# A minibinder at the surface of a bacterial DUF4258 protein

The starting design is an 86-residue minibinder that rests its third and fourth helices, and the loop between them, against a bacterial DUF4258 domain-containing protein.

Target sequence: MKFEISTPLGFTVRTSEEYWQRLIVKHPDIEDLEKLIELALAAPDEVRRSSRDAEVLLFYRARREERWVVAVAQRLNGDGFLITAYQTDAIKEGETVWLK

Starting binder: MVLSEEDLRLLRDFHEALKNEAPAEVVQRAADRLAREMGMTENEGQQVLKAMRGIVRDLRDHGDPMTFEEFEALFKFVLSRLRASQ

Folding the sequences together gives this model.
């Protein structure tokens, strides 16, 4: 197991070392951002819900001015799966369902 | 959860059908074959199809197409959580 993080939305997101390594291959820029991604899940600045699936949640945490990390998780039955993570310059998609 | 070689083959067919935006009938047949092989209930099959189709579309729309390895991992998560709640 790589990490297990309780979110402020009342569910826990988990990932394995094996899955995390696959995400790094896909998004090499997140390799050094694990702790910030954990913070995005534990203490986000904002959480948005996907317009395509109410159980897909996007956890935003500021890395610096006008730059965020995003953790994208699938929620099911009180548990969460970390689907992907990346950096972005904008928080523009989905409905806000939690704000710091 | 450990998937057999046949499970993986059917799961690859299901992923390919979704990735290639196959007609609804083709996607449904791939999902149904997987569901039968793995002994899914009708409710499990419906919820698995809904979740997996949605995320394949979301990642494609973000320019980050879902790999089979990601699809497999999410499939295992979804099915194991559905079975744990029953």
């Amino acid at each position: 197991m790589k990490f297990e993080i309780s979110t402020p939305l009342g569910f826990t997101v988990r990932t394995s070392e094996e899955y995390w390594q696959r995400l790094i291959v896909k998004h090499p820029d997140i390799e050094d951002l694990e702790k910030l991604i954990e913070l995005a899940l534990a203490a986000p600045d904002e959480v948005r819900r996907s317009s395509r699936d109410a159980e897909v949640l996007l956890f935003y945490r500021a890395r610096r001015e006008e730059r965020w990390v995003v953790a994208v998780a699938q929620r099911l039955n009180g548990d969460g799966f970390l689907i992907t993570a990346y950096q972005t310059d904008a928080i523009k998609e989905g409905e806000t369902v939690w704000l710091k | 959860m450990v998937l057999s070689e046949e499970d993986l083959r059917l799961l690859r067919d299901f992923h390919e059908a979704l990735k290639n935006e196959a007609p609804a009938e083709v996607v449904q047949r791939a999902a149904d074959r997987l569901a039968r092989e793995m002994g899914m209930t009708e409710n499990e099959g419906q919820q698995v199809l809904k979740a997996m189709r949605g995320i394949v579309r979301d990642l494609r729309d973000h320019g980050d197409p879902m790999t089979f390895e990601e699809f497999e991992a999410l499939f295992k998560f979804v099915l194991s959580r559905l079975r744990a709640s029953q």

On binder helix 3, I55 and L59 lie against target I83, while binder D58 and D61 form salt bridges with target R52. The binder's loop meets target K26 and H27. Helix 4 runs from the target's helical residues Y19 and R22 across its strand residues F81 and L76.

All structures and binding effects described here are computed, and none was measured in an experiment. Each round mutates the best design so far and is compared with it.

## Helix 4 and the connecting loop

Round 1 combines P65V and F77Y. Binder P65 makes a backbone hydrogen bond to target K26, and binder F77 lies against target L76, D79, G80 and F81. Predicted affinity falls sharply, and the pair is dropped. The valine keeps the backbone bond, but the binder shifts, placing the tyrosine against target R14, T15, S16 and F81. Either the loss of proline's rigidity or the added hydroxyl could be responsible.

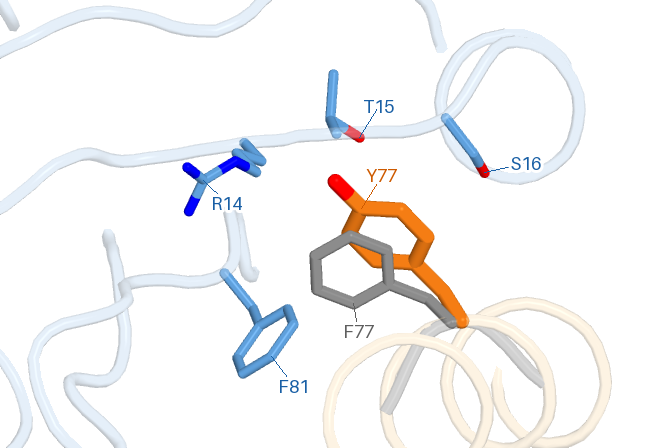
F77Y near target R14, T15, S16 and F81 (blue), with the old binder laid onto the new pose, the old side chain gray and the new one orange. Only one of the repeated predictions is pictured each time, with dashes for its possible hydrogen bonds; the text goes by what most predictions agree on, which may be fewer bonds.

Round 2 makes L74F, at a leucine that touches target Q74 and F81. The variant is expected to be a weaker binder and is set aside. The ring has the same two partners, but binder D58 loses its salt bridge to target R52, and binder L82 leaves target L76. The extra bulk may disturb how both helices sit.

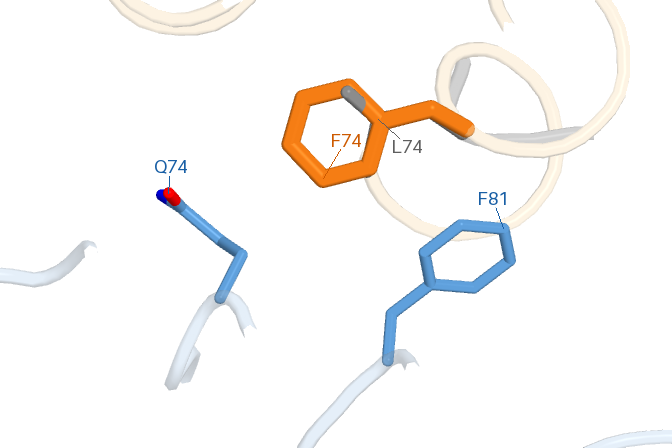
L74F beside target Q74 and F81.

Round 3 tests E70V. The glutamate rests on target Y19 and forms a salt bridge with target K26. Predicted affinity drops steeply, so the starting design stays. Valine touches target Y19 and R22 in a shifted pose, and the bridge is gone. A short, uncharged branch probably cannot replace a carboxylate that reaches the lysine.

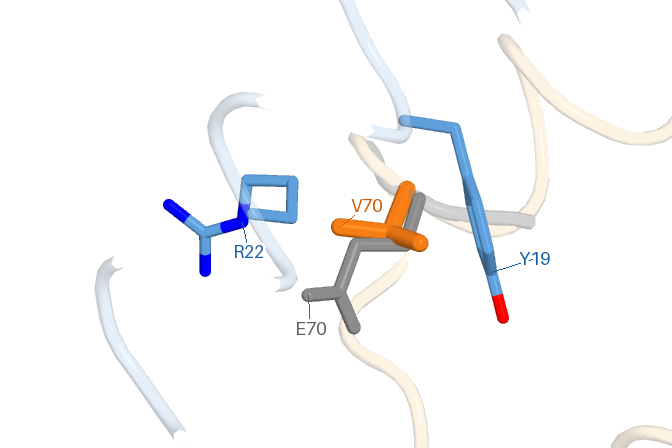
E70V with target Y19 and R22, the old binder overlaid on the new pose.

Round 4 pairs E70V with E69W, replacing both the partner of target K26 and a glutamate that leans on target R22. This design is expected to bind much more weakly and is discarded. Tryptophan covers target Y19 and R22, while valine only grazes target Y19 and I83. Since E70V is costly alone, the tryptophan need not be at fault, but it provides no rescue.

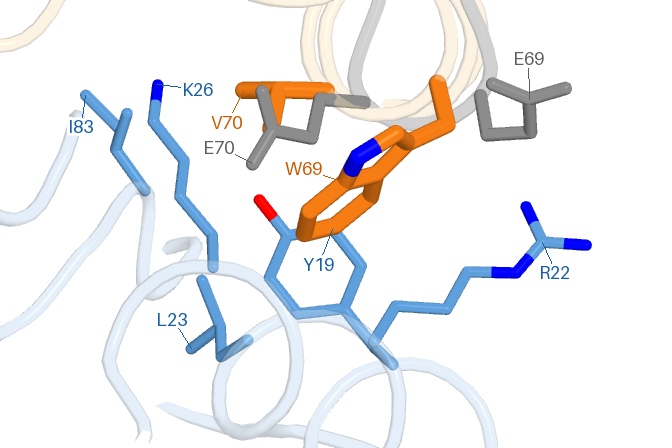
E69W and E70V among target Y19, R22, L23, K26 and I83.

Round 5 introduces D64N in the loop, where aspartate forms a salt bridge with target K26 and a hydrogen bond with target H27. Predicted affinity is about the same, and aspartate is retained. Asparagine hydrogen-bonds to both residues, keeps the backbone bond to the lysine and touches target Y86. The negative charge appears dispensable here.

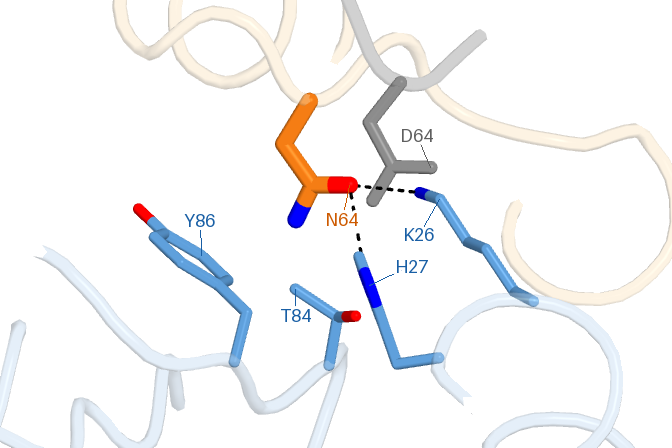
D64N with target K26, H27, T84 and Y86.

Round 6 makes R81L. The binder's arginine lies along target L76, forms a salt bridge with target D79 and has a backbone hydrogen bond to target N77. Predicted affinity rises greatly, making this the best design so far. Leucine settles against target R14 and F81 as the binder shifts, and binder D58 gives up its bonds to target S50 and R52. A hydrophobic side chain probably suits this largely nonpolar patch better than a charged one, though the new pose may also contribute.

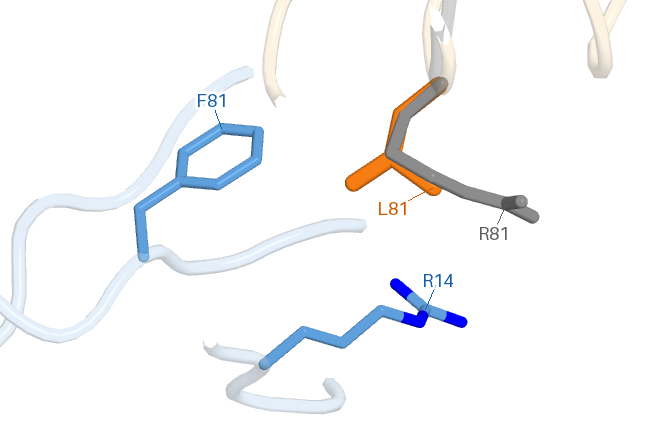
R81L against target R14 and F81, with the old binder superimposed on the new pose.

## The helices against the target's strands

Round 7 adds I55A to the design carrying R81L. In that design, the isoleucine contacts target Q74 and I83. The result is expected to be a stronger binder, and the mutation is carried forward. Alanine still touches target I83 and gains a backbone hydrogen bond to target Q74. Nearby, binder K50 also bonds to that glutamine, and binder A51 reaches target F81. The smaller side chain seems to let helix 3 sit closer to the strands.

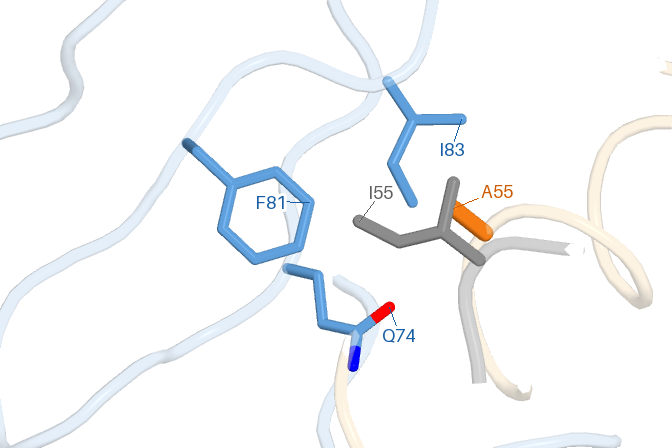
I55A next to target Q74, F81 and I83.

Round 8 combines Q47K and F77R. Binder Q47 only brushes target L76 and N77, whereas binder F77 now lies across target M1, R14, T15 and S16. There is a large fall in predicted affinity, and neither mutation is kept. The complex cannot be modelled with confidence, so contacts offer no explanation. Replacing an aromatic ring with a positive charge near target R14 is a plausible cause, but the lysine could also matter.

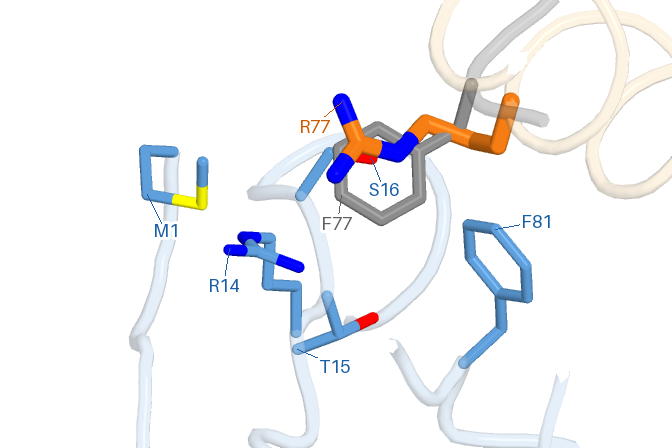
F77R with target M1, R14, T15, S16 and F81.

Round 9 changes two aspartates through D58F and D61T. The first touches target I83, and the second forms a salt bridge with target R52. Predicted affinity rises, and both mutations join the best design so far. The phenylalanine nestles among target V56, L58, V72 and T84, the threonine rests against target R52, and binder H62 now reaches target E93. Covering a hydrophobic patch with a ring is a likely source of the gain, although neither mutation is tested alone.

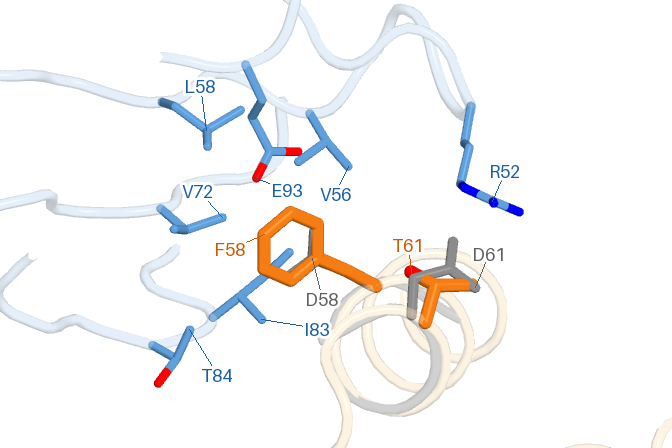
D58F and D61T among target R52, V56, L58, V72, I83, T84 and E93.

Round 10 tries A55Y, at the alanine that touches target I83 and makes a backbone bond to target Q74. Weaker binding is predicted, so alanine stays. Tyrosine preserves both contacts, but binder L59 loses target I83, and binder D64 loses its backbone bond to target K26. As with isoleucine, a large side chain here seems to compromise the fit of other residues.

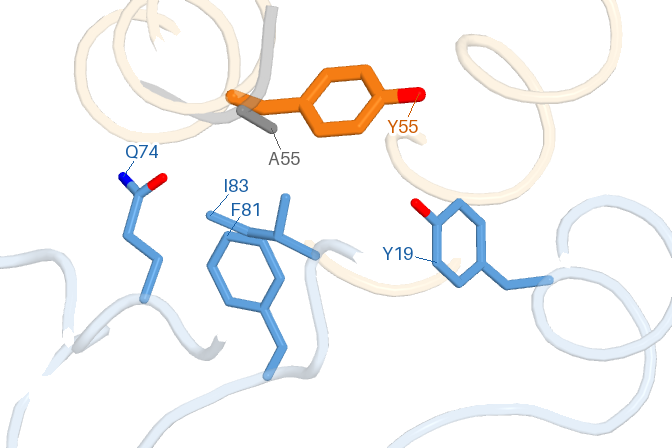
A55Y near target Y19, Q74, F81 and I83.

Round 11 brings together A51S and A73Q. Binder A51 touches target F81, and binder A73 touches target E18 and Y19. Predicted affinity hardly moves, and both alanines remain. Serine keeps the same partner, while glutamine adds target R22. Target E18 loses both a salt bridge with binder K76 and an unfavorable approach by binder E72, changes that may offset each other.

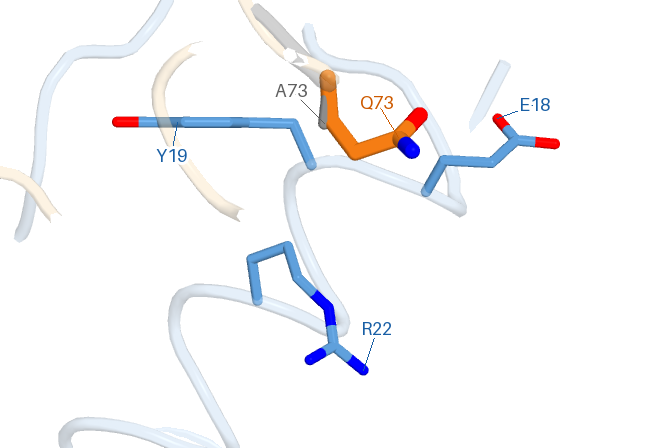
A73Q alongside target E18, Y19 and R22.

Round 12 uses A51G to remove the methyl group that meets target F81. The variant is expected to bind about equally well and is not adopted. Glycine only skims target Q74, L76 and F81, while target L76 exchanges contacts on binder helix 4 for contacts on helix 3. The methyl group appears to contribute little overall.

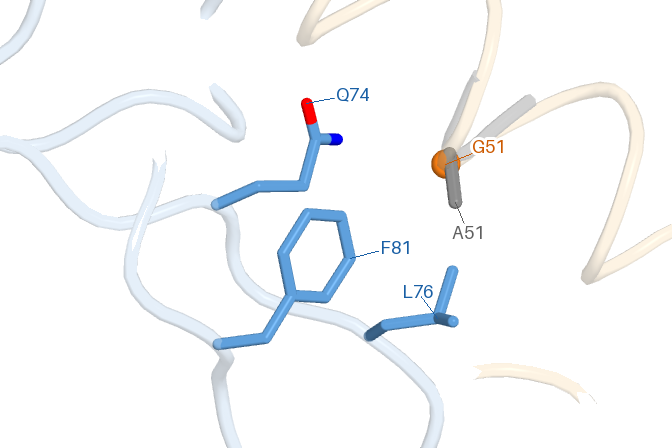
A51G facing target Q74, L76 and F81.

## The rim and center of the interface

Round 13 makes S85T near the binder's C terminus, where serine hydrogen-bonds to target N77. Predicted affinity holds steady, and serine is kept. Threonine makes the same bond, suggesting that its additional methyl group has little to do.

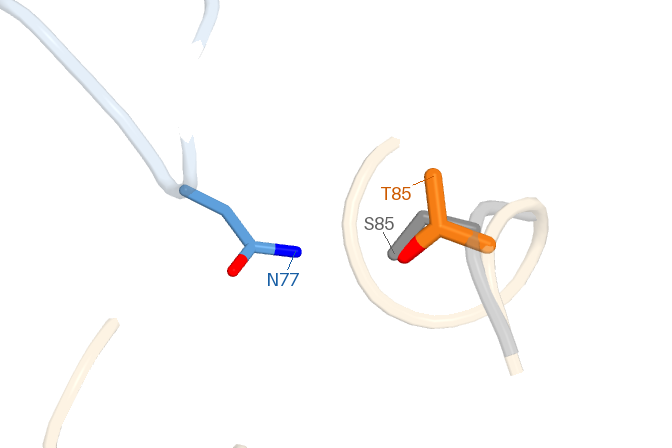
S85T beside target N77.

Round 14 places D64W in the loop, replacing the aspartate bonded to target K26 and H27. No clear change in affinity is predicted, and the best design so far stands. Tryptophan lies against target K26, H27 and Y86, losing the salt bridge but keeping the backbone hydrogen bond. That bond persists with aspartate, asparagine and tryptophan, which may explain the position's tolerance.

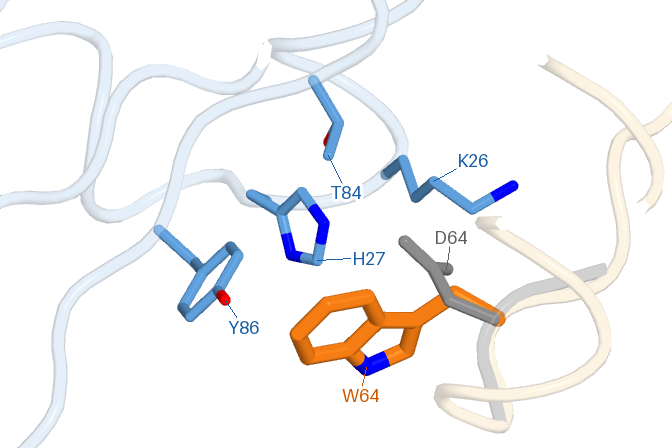
D64W among target K26, H27, T84 and Y86.

Round 15 tests A55E, again at the alanine facing target Q74 and I83. Predicted affinity falls, and the mutation is rejected. Glutamate touches both residues and hydrogen-bonds to target Y19, but the backbone bond to target Q74 disappears. Binder A51 also leaves target F81, and binder F58 leaves target L58. Alanine has now outranked branched, aromatic and acidic residues here, which points to limited room.

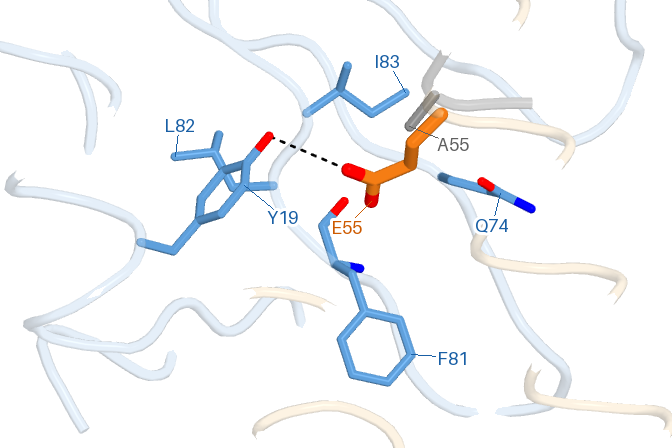
A55E with target Y19, Q74, F81, L82 and I83.

Round 16 shortens the glutamate lying against target R22 through E69D. Expected binding strength is essentially unchanged, so glutamate remains. Aspartate keeps the same contact, and the exact length of this side chain seems unimportant.

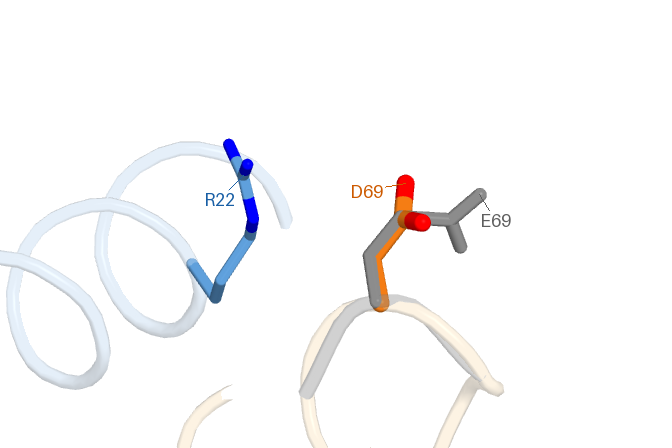
E69D next to target R22.

Round 17 combines E69R and L81V. Binder E69 touches target R22, and binder L81 by now rests on target L76. Predicted affinity stays level, and the pair is not carried forward. The new arginine remains against target R22 despite their like charges, while valine touches target F81. Helix 3 gains contacts with target L76 but loses its backbone bonds to target Q74. Both positions may be tolerant, or opposing effects may cancel.

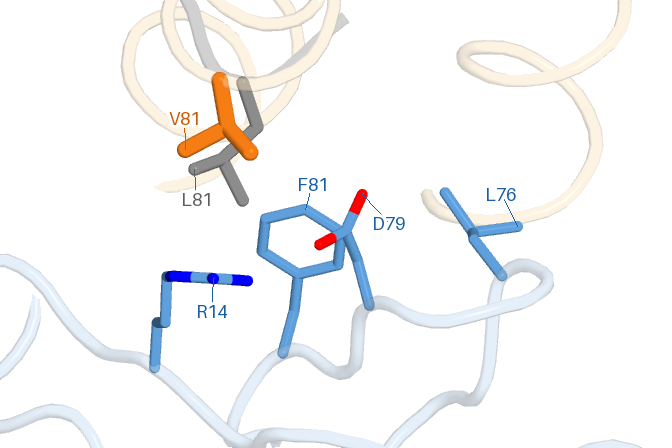
L81V near target R14, L76, D79 and F81.

Round 18 pairs F58L with L81Y. Binder F58 covers target V56, L58, V72 and T84, and binder L81 contacts target L76. The variant is expected to be neither stronger nor weaker, leaving the best design so far in place. The new leucine touches target V56, V72 and I83. Tyrosine lies against target R14, D79 and F81 and hydrogen-bonds to the aspartate. Both replacements still offer nonpolar surface, which may be why the pair is tolerated.

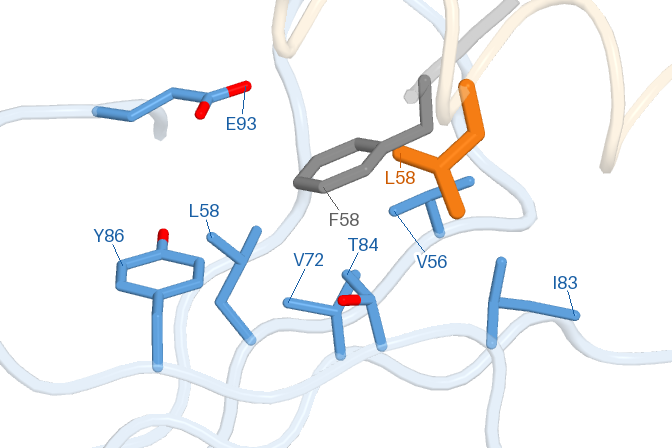
F58L among target V56, L58, V72, I83, T84, Y86 and E93.

## The whole interface

The best design overall comes from round 9 and carries I55A, D58F, D61T and R81L. Its predicted affinity is far above that of the starting design, and its interface is modelled with confidence.

Final binder: MVLSEEDLRLLRDFHEALKNEAPAEVVQRAADRLAREMGMTENEGQQVLKAMRGAVRFLRTHGDPMTFEEFEALFKFVLSLLRASQ

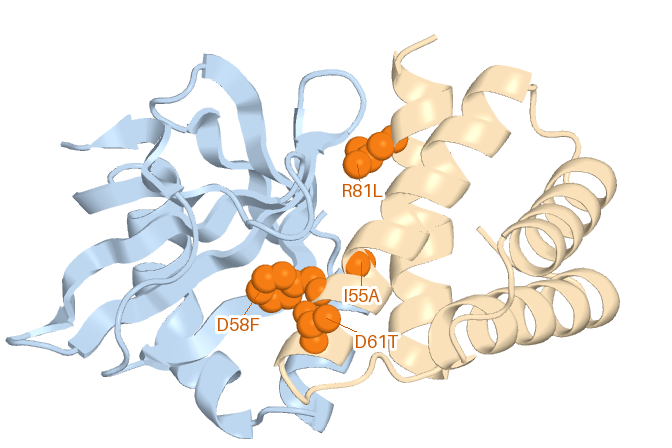
The final complex, with the target pale blue, the binder pale orange and the side chains that differ from the start shown as orange spheres.

The predictions favor a binder that covers the target's strands with closely fitting nonpolar side chains. Binder position 55 does best with a small alanine against target Q74 and I83. Binder position 81 prefers leucine to arginine near target L76 and F81, with valine and tyrosine tolerated in paired mutations. A hydrophobic residue at binder position 58, over target V56 and V72, is favored in combination with threonine at position 61.

Toward the target's helix, the predictions favor keeping binder E70 paired with target K26, along with the loop's backbone bonds to that lysine. Binder positions 51, 64, 69 and 85 each accept single substitutions with little predicted effect. The changes to avoid in the binder are bulk at position 55, phenylalanine in place of L74 and valine in place of E70. Retaining binder F77 is also prudent, although its replacements are tested only alongside other mutations.